# Replacing interface residues in a nanobody against a Rubisco LSMT substrate-binding domain protein

The target was a Rubisco LSMT substrate-binding domain-containing protein from rosids, and the sequence used may represent just one domain of it.

Target sequence: MMEVKSARGKGKGVPQSLRALARILSCTTPQDLDHLVTEAGQTDGRLARRPLQDMNKEIQAHQMLSSLFIRLIEERNTTLMSLDSRDSSSLCERLPVRKQMAQDLLHGELRILKSASAWLENYCFSLT

The binder was a nanobody (VHH) of 122 residues.

Starting sequence: QVQLQESGGGLVQAGGSLRLSCAKSGRGYTVNSFGWFRQAPGKEREFVAAIFRVDDSANYADSVKGRFTILRDKGMNTAYLQMNSLEPEDTAVYYCAAGALNTRTGSLTMFWGQGTQVTVSS

Predicted structure:
């Protein structure tokens, strides 16, 4: 589960390495990649640590992450709904403590994913 | 393709209230978030409020907290901005924005409305 982090520039709930990957994947030309390599050499060797200069690509990178997080949220909701259904033959029905623990884990994951998704969309709004 | 149309702007006395609406039209997208922005003459556009489908949370700029409320319908087809205790410094063109997922590809795209004028007189 990805950790939620707070504050502007920290990407609340979204790891910096994941943001960097999204930025790299949003580069479409060799010139884009050359800029990232030059920037890394001038700082600490880490690629794509800073916002892309092309704001459209910076937005696109974070839209990509937001889409991913929305999908993960929907998958967790689907699983949670299946656990709430009555199934007298299921192991969860016969072991209610395990069912509750699974529900608690899923709710914890959902809280983190939702915070990250909201942060990503708000970040994208701020750049427009 | 999505189109956003703002309405509800106008002239209001200081201390008064207005409710802005933003209607989404077009097919092929599911709105995941709505945002409101404003731009006063000679100033940069600034964030006002946003609401997110995934957790139904709302965020507000500090300058409007406690006075403005962002709302949405259940289907995420319309957003609202309830503006209370309006002040002259709230005078601006208000823009609606939406983050929407393409239902075929899953890609998130940002869409903007054309804006609606709000004028607060003293």
């Amino acid at each position: 589960m990805m950790e939620v982090k707070s504050a502007r520039g920290k990407g609340k709930g979204v790891p910096q390495s994941l943001r960097a990957l999204a930025r790299i994947l949003s580069c479409t030309t060799p010139q884009d990649l050359d800029h990232l390599v030059t920037e890394a050499g001038q700082t600490d060797g880490r690629l794509a640590r800073r916002p892309l200069q092309d704001m459209n690509k910076e937005i696109q990178a974070h839209q990509m992450l937001s889409s991913l997080f929305i999908r993960l949220i929907e998958e967790r909701n689907t699983t949670l709904m299946s656990l709430d259904s009555r199934d007298s033959s299921s192991l969860c029905e016969r072991l209610p403590v395990r069912k509750q623990m699974a529900q608690d884990l899923l709710h914890g994951e959902l809280r983190i994913l939702k915070s990250a998704s909201a942060w990503l969309e708000n970040y994208c709004f701020s750049l427009t | 393709q999505v189109q956003l149309q703002e309405s509800g702007g106008g002239l209001v006395q200081a201390g008064g209230s207005l409710r802005l609406s933003c209607a989404k039209s077009g097919r092929g997208y599911t709105v995941n978030s709505f945002g409101w922005f404003r731009q006063a003459p000679g100033k940069e556009r600034e964030f006002v409020a946003a609401i997110f489908r995934v957790d139904d949370s709302a965020n507000y700029a500090d300058s409007v907290k406690g006075r403005f409320t962002i709302l949405r319908d259940k289907g995420m087809n319309t957003a609202y901005l309830q503006m209370n205790s309006l002040e002259p410094e709230d005078t601006a063109v208000y823009y609606c924005a939406a983050g929407a997922l393409n239902t075929r590809t899953g890609s998130l795209t940002m869409f903007w409305g054309q804006g609606t004028q709000v004028t607060v007189s003293s």

The site was mostly helical, with target Q63, S66, S67, I70 and I73 along one stretch and K114, S117, A118, E121, N122 and F125 along another, followed by T128 in a loop. Numbering is sequential along each chain, with no antibody scheme applied.

At the start, the binder's CDR1 loop hydrogen-bonded to target E121, CDR2 lay against the K114 to N122 region, and CDR3 reached Q63, S67 and I70. Loop and framework side chains together surrounded target F125. All structures and outcomes here were computed, and none was measured in an experiment. Each step altered the best design so far, called the incumbent, and was judged against it.

## Step 1: F52→G and M110→F

Incorporating F52→G and M110→F was predicted to reduce affinity sharply. Binder F52, in CDR2, had rested on target A118, E121 and N122, and binder M110, in CDR3, on target F125. The variant could not be placed reliably. Glycine may have left a hollow, or the rigid new ring may have crowded F125, but the two effects could not be separated.

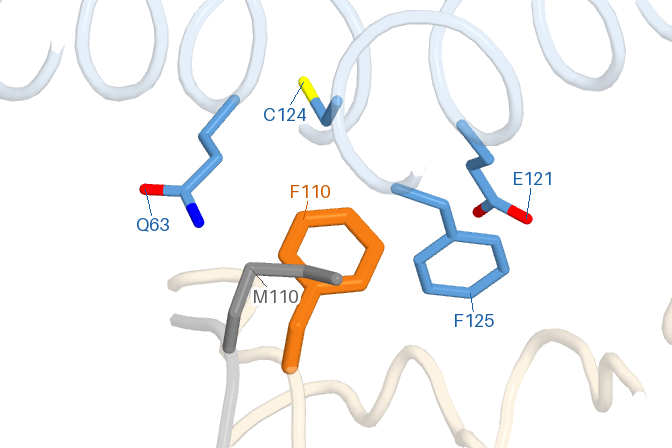
Binder M110→F near target Q63, E121, C124 and F125, with the old side chain gray, the new one orange and target residues blue. Only one of the repeated predictions is pictured each time, with dashes for its possible hydrogen bonds; a bond that most other predictions lack is treated as absent in the text.

## Step 2: N32→R and F52→Y

Here is what N32→R and F52→Y did to this binder: they greatly lowered its predicted affinity. Binder N32, in CDR1, had touched target I70 and hydrogen-bonded to E121. No dependable complex emerged. Arginine can pair with glutamate, but it may have been too long here, and the tyrosine hydroxyl may also have lacked room.

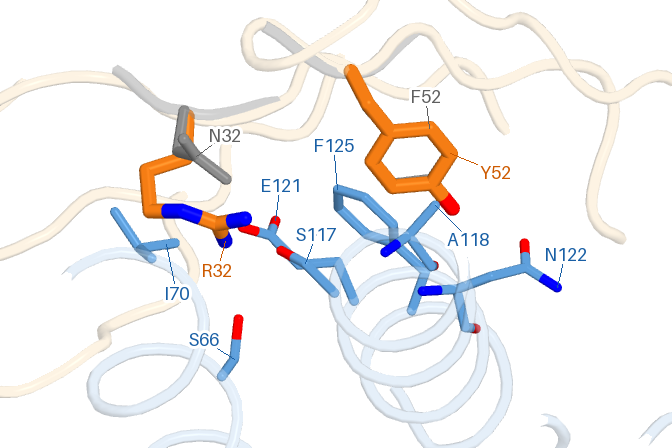
Binder N32→R and F52→Y, overlaid on the earlier pose, near target I70, A118, E121 and N122.

## Step 3: F52→E and G106→K

As far as modelled binding went, F52→E with G106→K was severely detrimental. The backbone of binder G106, in CDR3, had hydrogen-bonded to target S67, and lysine might have distorted that loop. Glutamate at binder position 52 would have put a negative charge beside target E121. Both explanations remained inferences, since the variant's position was uncertain.

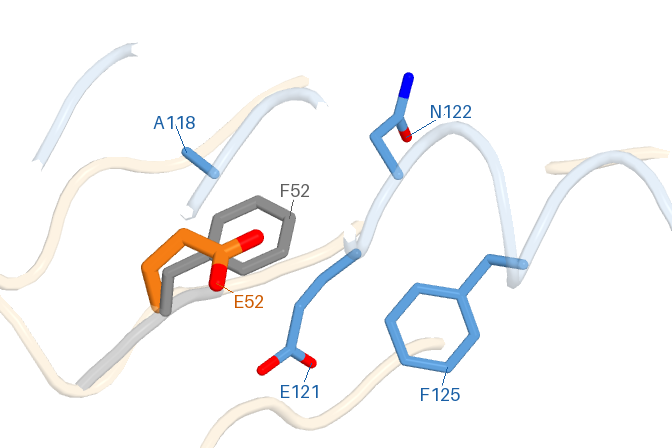
Binder F52→E, overlaid on the earlier pose, near target A118, E121, N122 and F125.

## Step 4: S33→R and S107→D

The predicted affinity class for S33→R with S107→D was heavily compromised. Binder S33, in CDR1, had hydrogen-bonded to target E121 while sitting against F125, whereas binder S107, in CDR3, had only grazed target S67. No trustworthy arrangement was found. Arginine plausibly overfilled the serine's space, though the aspartate could have contributed.

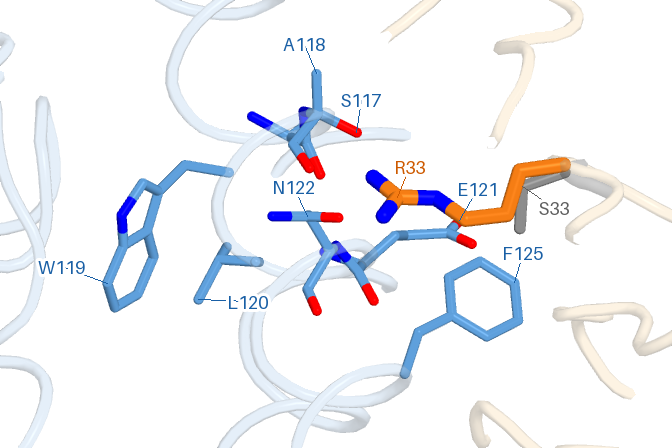
Binder S33→R, overlaid on the earlier pose, near target A118, E121, N122 and F125.

## Step 5: N32→R and D55→L

The N32→R and D55→L replacements badly compromised computed affinity. They removed both the asparagine bonded to target E121 and a CDR2 aspartate lying against the positively charged target K114, and the new contacts could not be established. Arginine at binder position 32 had now appeared in two large losses, though never alone. The starting design remained the incumbent.

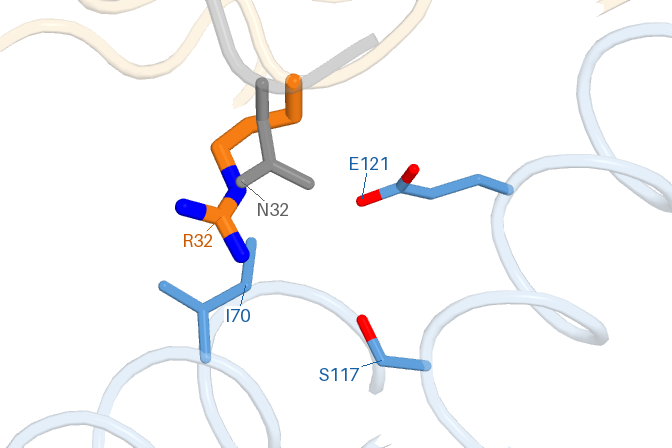
Binder N32→R near target I70, S117 and E121.

## Step 6: F52→M and L108→W

With F52→M and L108→W in place, predicted binding rose, and both were carried forward. Binder M52 kept the phenylalanine's contacts with target A118, E121 and N122 and added F125. In CDR3, binder L108 had touched target Q63 and E121 and made a backbone hydrogen bond to S67. W108 instead lay against target I59, Q63 and C124 and hydrogen-bonded to E121.

Tryptophan offers a broad surface and a ring NH, while methionine can bend to fit its neighbours. Together they apparently outweighed the loss of binder N32's bond to target E121 and the packing of binder V54 and D55 against target I73 and K114, respectively.

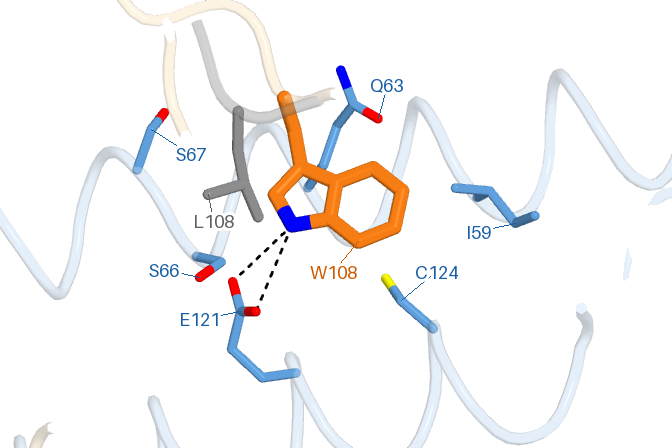
Binder L108→W near target I59, Q63, S67, E121 and C124.

## Step 7: D55→N and W108→L

Incorporating D55→N and W108→L was expected to reduce affinity steeply, so the incumbent stayed. Binder D55 had only brushed target K114, S115 and A118, while binder W108 had supplied broad packing and a bond to target E121. The variant had no well-defined placement. Losing the tryptophan seemed the likelier cause, although this pair did not isolate it.

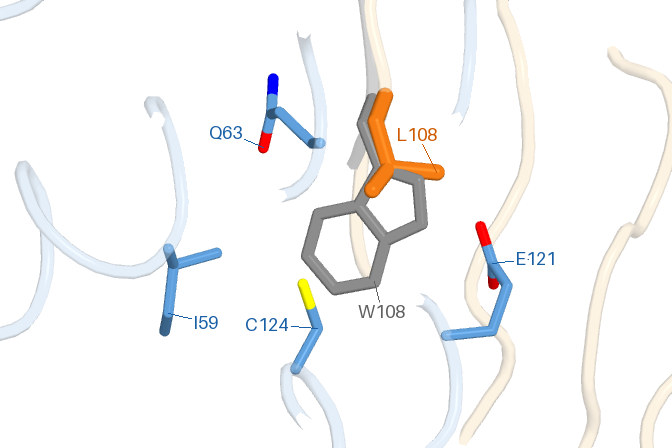
Binder W108→L, overlaid on the earlier pose, near target I59, Q63, E121 and C124.

## Step 8: G106→T

Here is what G106→T did: it left predicted affinity about unchanged, and it was not kept. Binder G106 by now made only glancing contact with target S67, and threonine merely skimmed S67 and R71. This position seemed to lie at the rim, where a small side chain could fit without adding much.

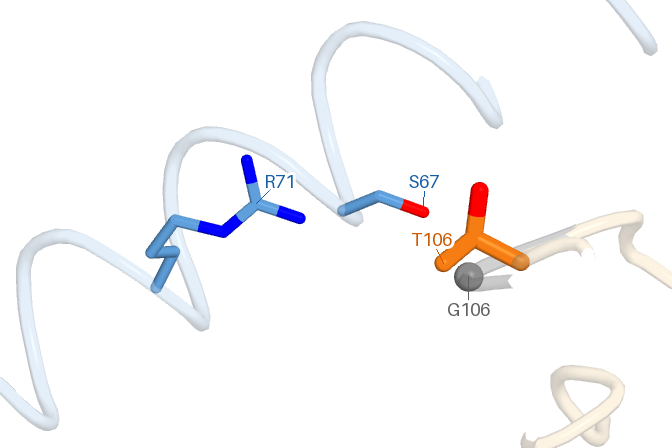
Binder G106→T near target S67 and R71.

## Step 9: S33→R and G35→I

For predicted binding to the target, S33→R with G35→I was strongly detrimental, and neither was retained. Binder S33 had still bonded to target E121 and touched F125, a ring that binder G35, also in CDR1, scarcely reached. No credible complex resulted. Two larger side chains may have crowded that ring, besides removing the serine's hydrogen bond.

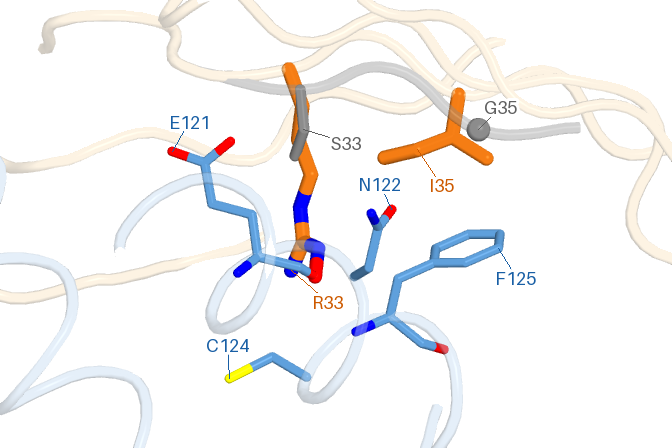
Binder S33→R and G35→I near target E121, N122, C124 and F125.

## Step 10: G35→P and A97→V

The computed affinity class for G35→P with A97→V was greatly improved, and this variant became the incumbent. Binder P35 pressed against target F125, which glycine had hardly touched. At the base of CDR3, binder A97 had grazed the same ring, but V97 made no lasting target contact.

Elsewhere, binder F47 met target F125, binder R53 regained a salt bridge to target E74, and binder V54 returned to target I73. Binder M52, W108 and M110 lost packing against target N122, I59 and T128, respectively. Proline's compact ring may have suited the aromatic surface, and valine may have adjusted the nanobody's internal packing, but neither could be credited alone.

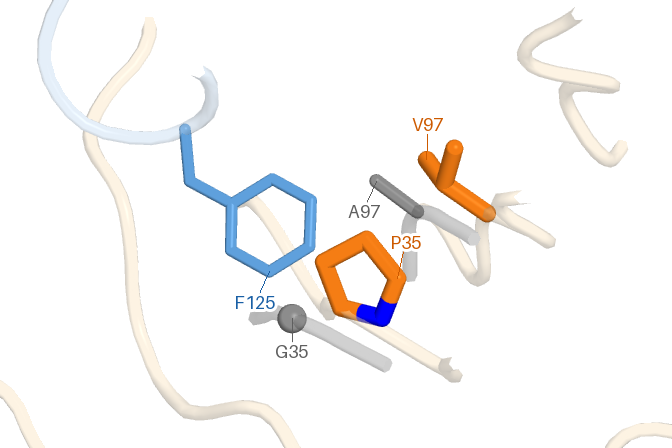
Binder G35→P and A97→V with target F125.

## Step 11: P35→Y and M52→I

The P35→Y and M52→I replacements severely compromised modelled affinity and were discarded. Binder P35 and M52 had both contacted target F125, with M52 also against target E121. The new geometry was unresolved. Tyrosine may have been too large for the proline's niche, and isoleucine, which branches near the backbone, may have fitted less readily than methionine.

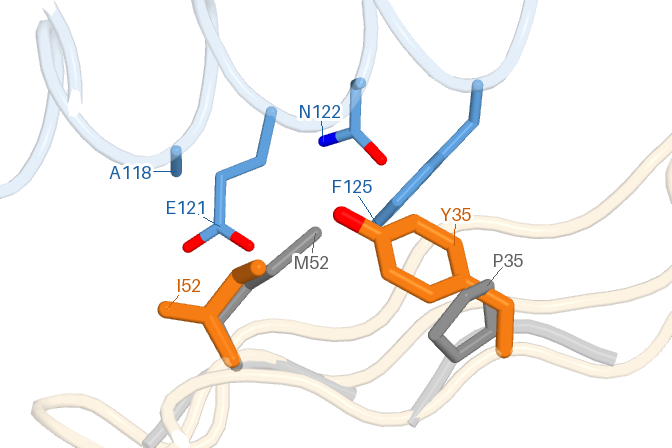
Binder P35→Y and M52→I, overlaid on the earlier pose, near target A118, E121, N122 and F125.

## Step 12: S33→T and G106→F

With S33→T and G106→F in place, predicted binding fell a long way, leaving the incumbent unchanged. Binder S33 had bonded to target E121, and binder G106 had lightly brushed target S67 and R71. The variant could not be positioned with confidence. Threonine keeps a hydroxyl, but its extra methyl may have been unwelcome, or phenylalanine may have been too bulky for position 106.

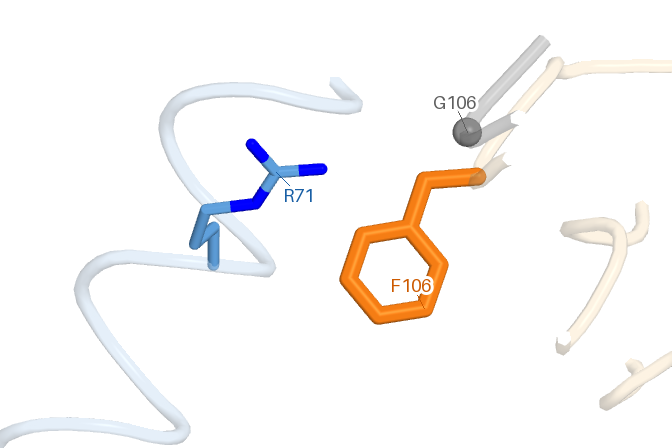
Binder G106→F, overlaid on the earlier pose, near target R71.

## Step 13: G99→H

Incorporating G99→H was predicted to boost affinity, and it joined the incumbent. Binder G99, in CDR3, had made no consistent contact. Histidine hydrogen-bonded to target Q63 and E121 and lay against E121 and F125, so its polar, aromatic ring appeared well suited to bridging the two helical stretches.

Binder W108 also gained a bond to target S67, and binder M110 recovered target T128. The improvement came despite losing binder R53's salt bridge and the packing of binder M52 and L101 against target F125 and S67, respectively.

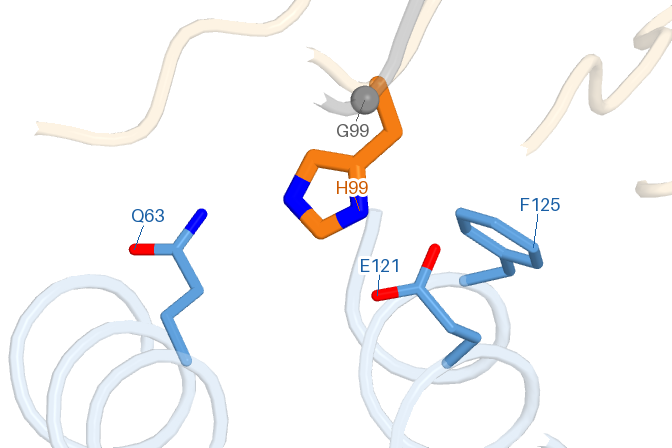
Binder G99→H near target Q63, E121 and F125.

## Step 14: D55→N

Here is what D55→N did on its own: it kept computed affinity roughly level, and aspartate stayed. Both side chains rested against target K114, suggesting that the negative charge mattered little. This also pointed to W108→L as the cause of the loss in step 7, although the surrounding design had since changed.

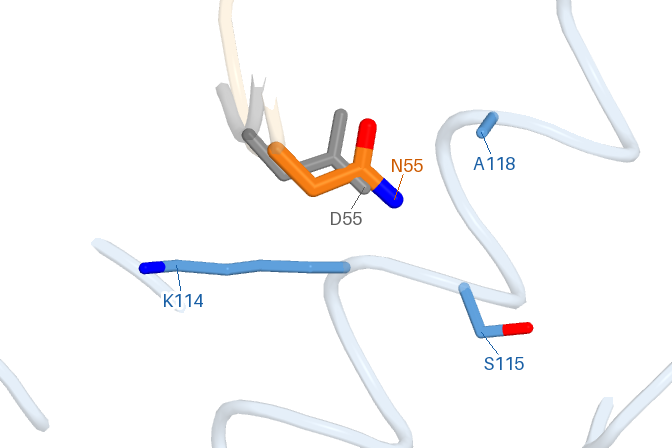
Binder D55→N near target K114, S115 and A118.

## Step 15: H99→L

As far as predicted binding went, H99→L was highly detrimental, so histidine was retained. No reliable bound structure was obtained, but this single replacement tied the loss to binder position 99. Leucine has comparable bulk, yet it lacks a flat ring and its side chain cannot hydrogen-bond to target Q63 or E121. Filling the space was apparently not enough.

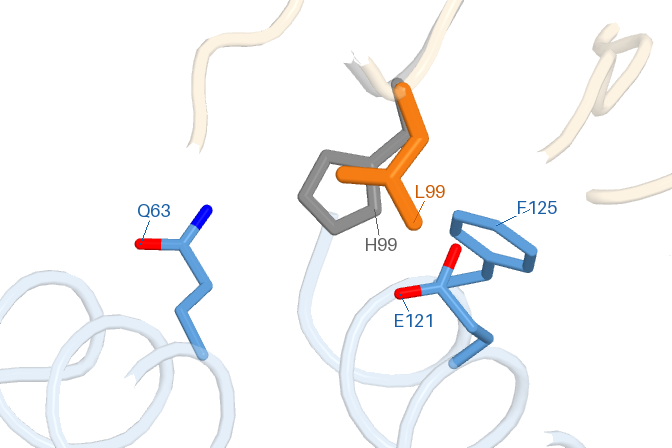
Binder H99→L, overlaid on the earlier pose, near target Q63, E121 and F125.

## Step 16: P35→G and M52→F

The predicted affinity class for P35→G with M52→F was essentially unaltered, and the incumbent stood. Both replacements restored starting residues. Binder G35 gave up most of proline's contact with target F125, while binder F52 kept methionine's contacts with target A118 and E121 and added N122 and F125.

Binder N32 and S33 gained packing against target E121, and binder V54 traded target I73 for S117. Binder H99 and M110 drew away from target F125 and T128, respectively. Phenylalanine may have compensated for the missing proline, or V97 may have mattered more in step 10 than its contacts suggested.

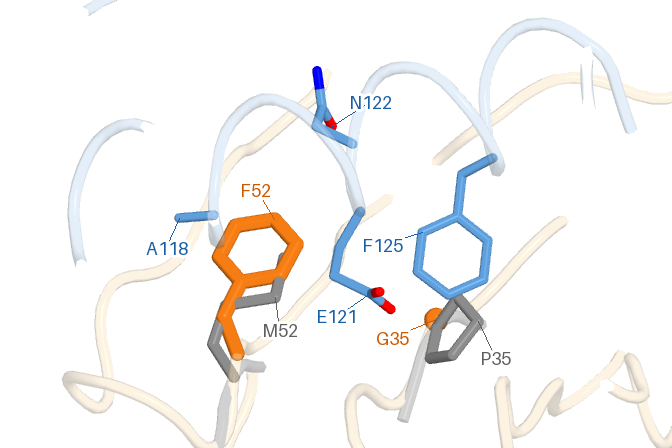
Binder P35→G and M52→F near target A118, E121, N122 and F125.

## Step 17: H99→N and W108→Q

The H99→N and W108→Q replacements compromised predicted affinity and were not adopted. Binder N99 still bonded to target E121 and touched F125, but lacked histidine's bond to Q63. Binder Q108 kept tryptophan's bonds to target S67 and the Q63 backbone and added one to S66, while losing its packing against S66 and I70.

Binder R53's salt bridge and L101's contact with target S67 returned, binder M52 exchanged target A118 for F125, and binder M110 lost target T128. The amides preserved much of the hydrogen bonding, so the reduced ring surface may explain the decline.

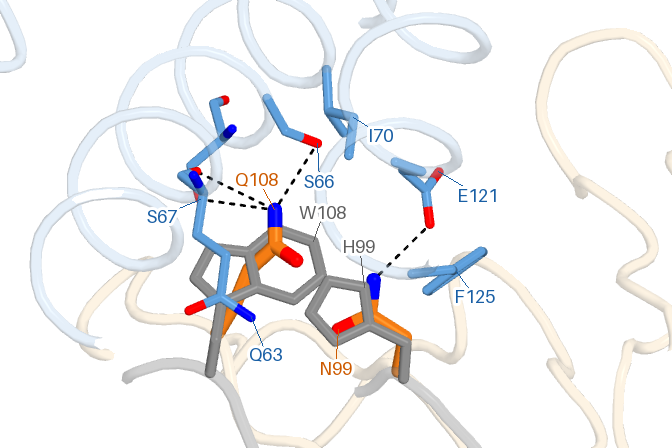
Binder H99→N and W108→Q near target Q63, S66, S67, I70, E121 and F125.

## The resulting design: G35→P, F52→M, A97→V, G99→H and L108→W

The incumbent from step 13 was the best design overall. Its interface was modelled with confidence, and its predicted binding was far better than that of the start.

Final sequence: QVQLQESGGGLVQAGGSLRLSCAKSGRGYTVNSFPWFRQAPGKEREFVAAIMRVDDSANYADSVKGRFTILRDKGMNTAYLQMNSLEPEDTAVYYCVAHALNTRTGSWTMFWGQGTQVTVSS

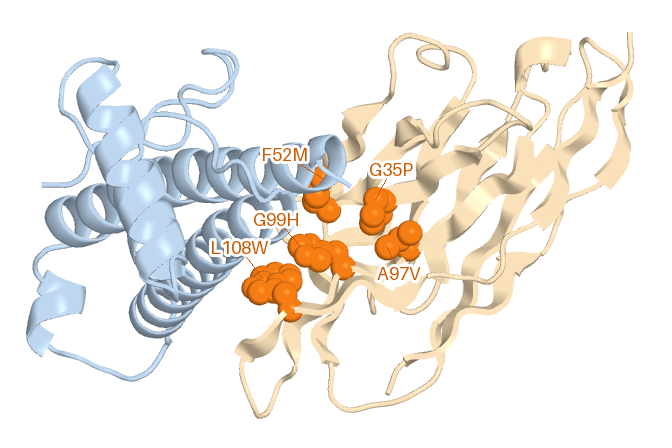
The whole final complex, with the target pale blue, the binder pale orange and side chains that differ from the start as orange spheres.

## What the predictions favored

The predictions favored a close, largely nonpolar enclosure for target F125, built from binder P35, F37, F47, A50 and M110, beside hydrogen bonds to target E121 from a small S33 and an aromatic H99. They also favored tryptophan at binder position 108, covering target Q63, S66 and I70 and bonding to S67. Position 52 accommodated methionine or phenylalanine against target A118 and E121. Around this core, binder R45 and W112 held target T128, binder N59 bonded to target N122, and binder V54 met target I73 and K114. Any benefit from binder V97 was probably indirect.

Asparagine at binder position 55 and threonine at 106 made little predicted difference. The clearest thing to avoid was leucine at 99, which removed a polar ring from the centre of the site. On the weaker evidence of paired replacements, the predictions also disfavored arginine at 32, enlarging S33, bulky residues at 35 or 106, shrinking W108, and glycine, glutamate, tyrosine or isoleucine at 52.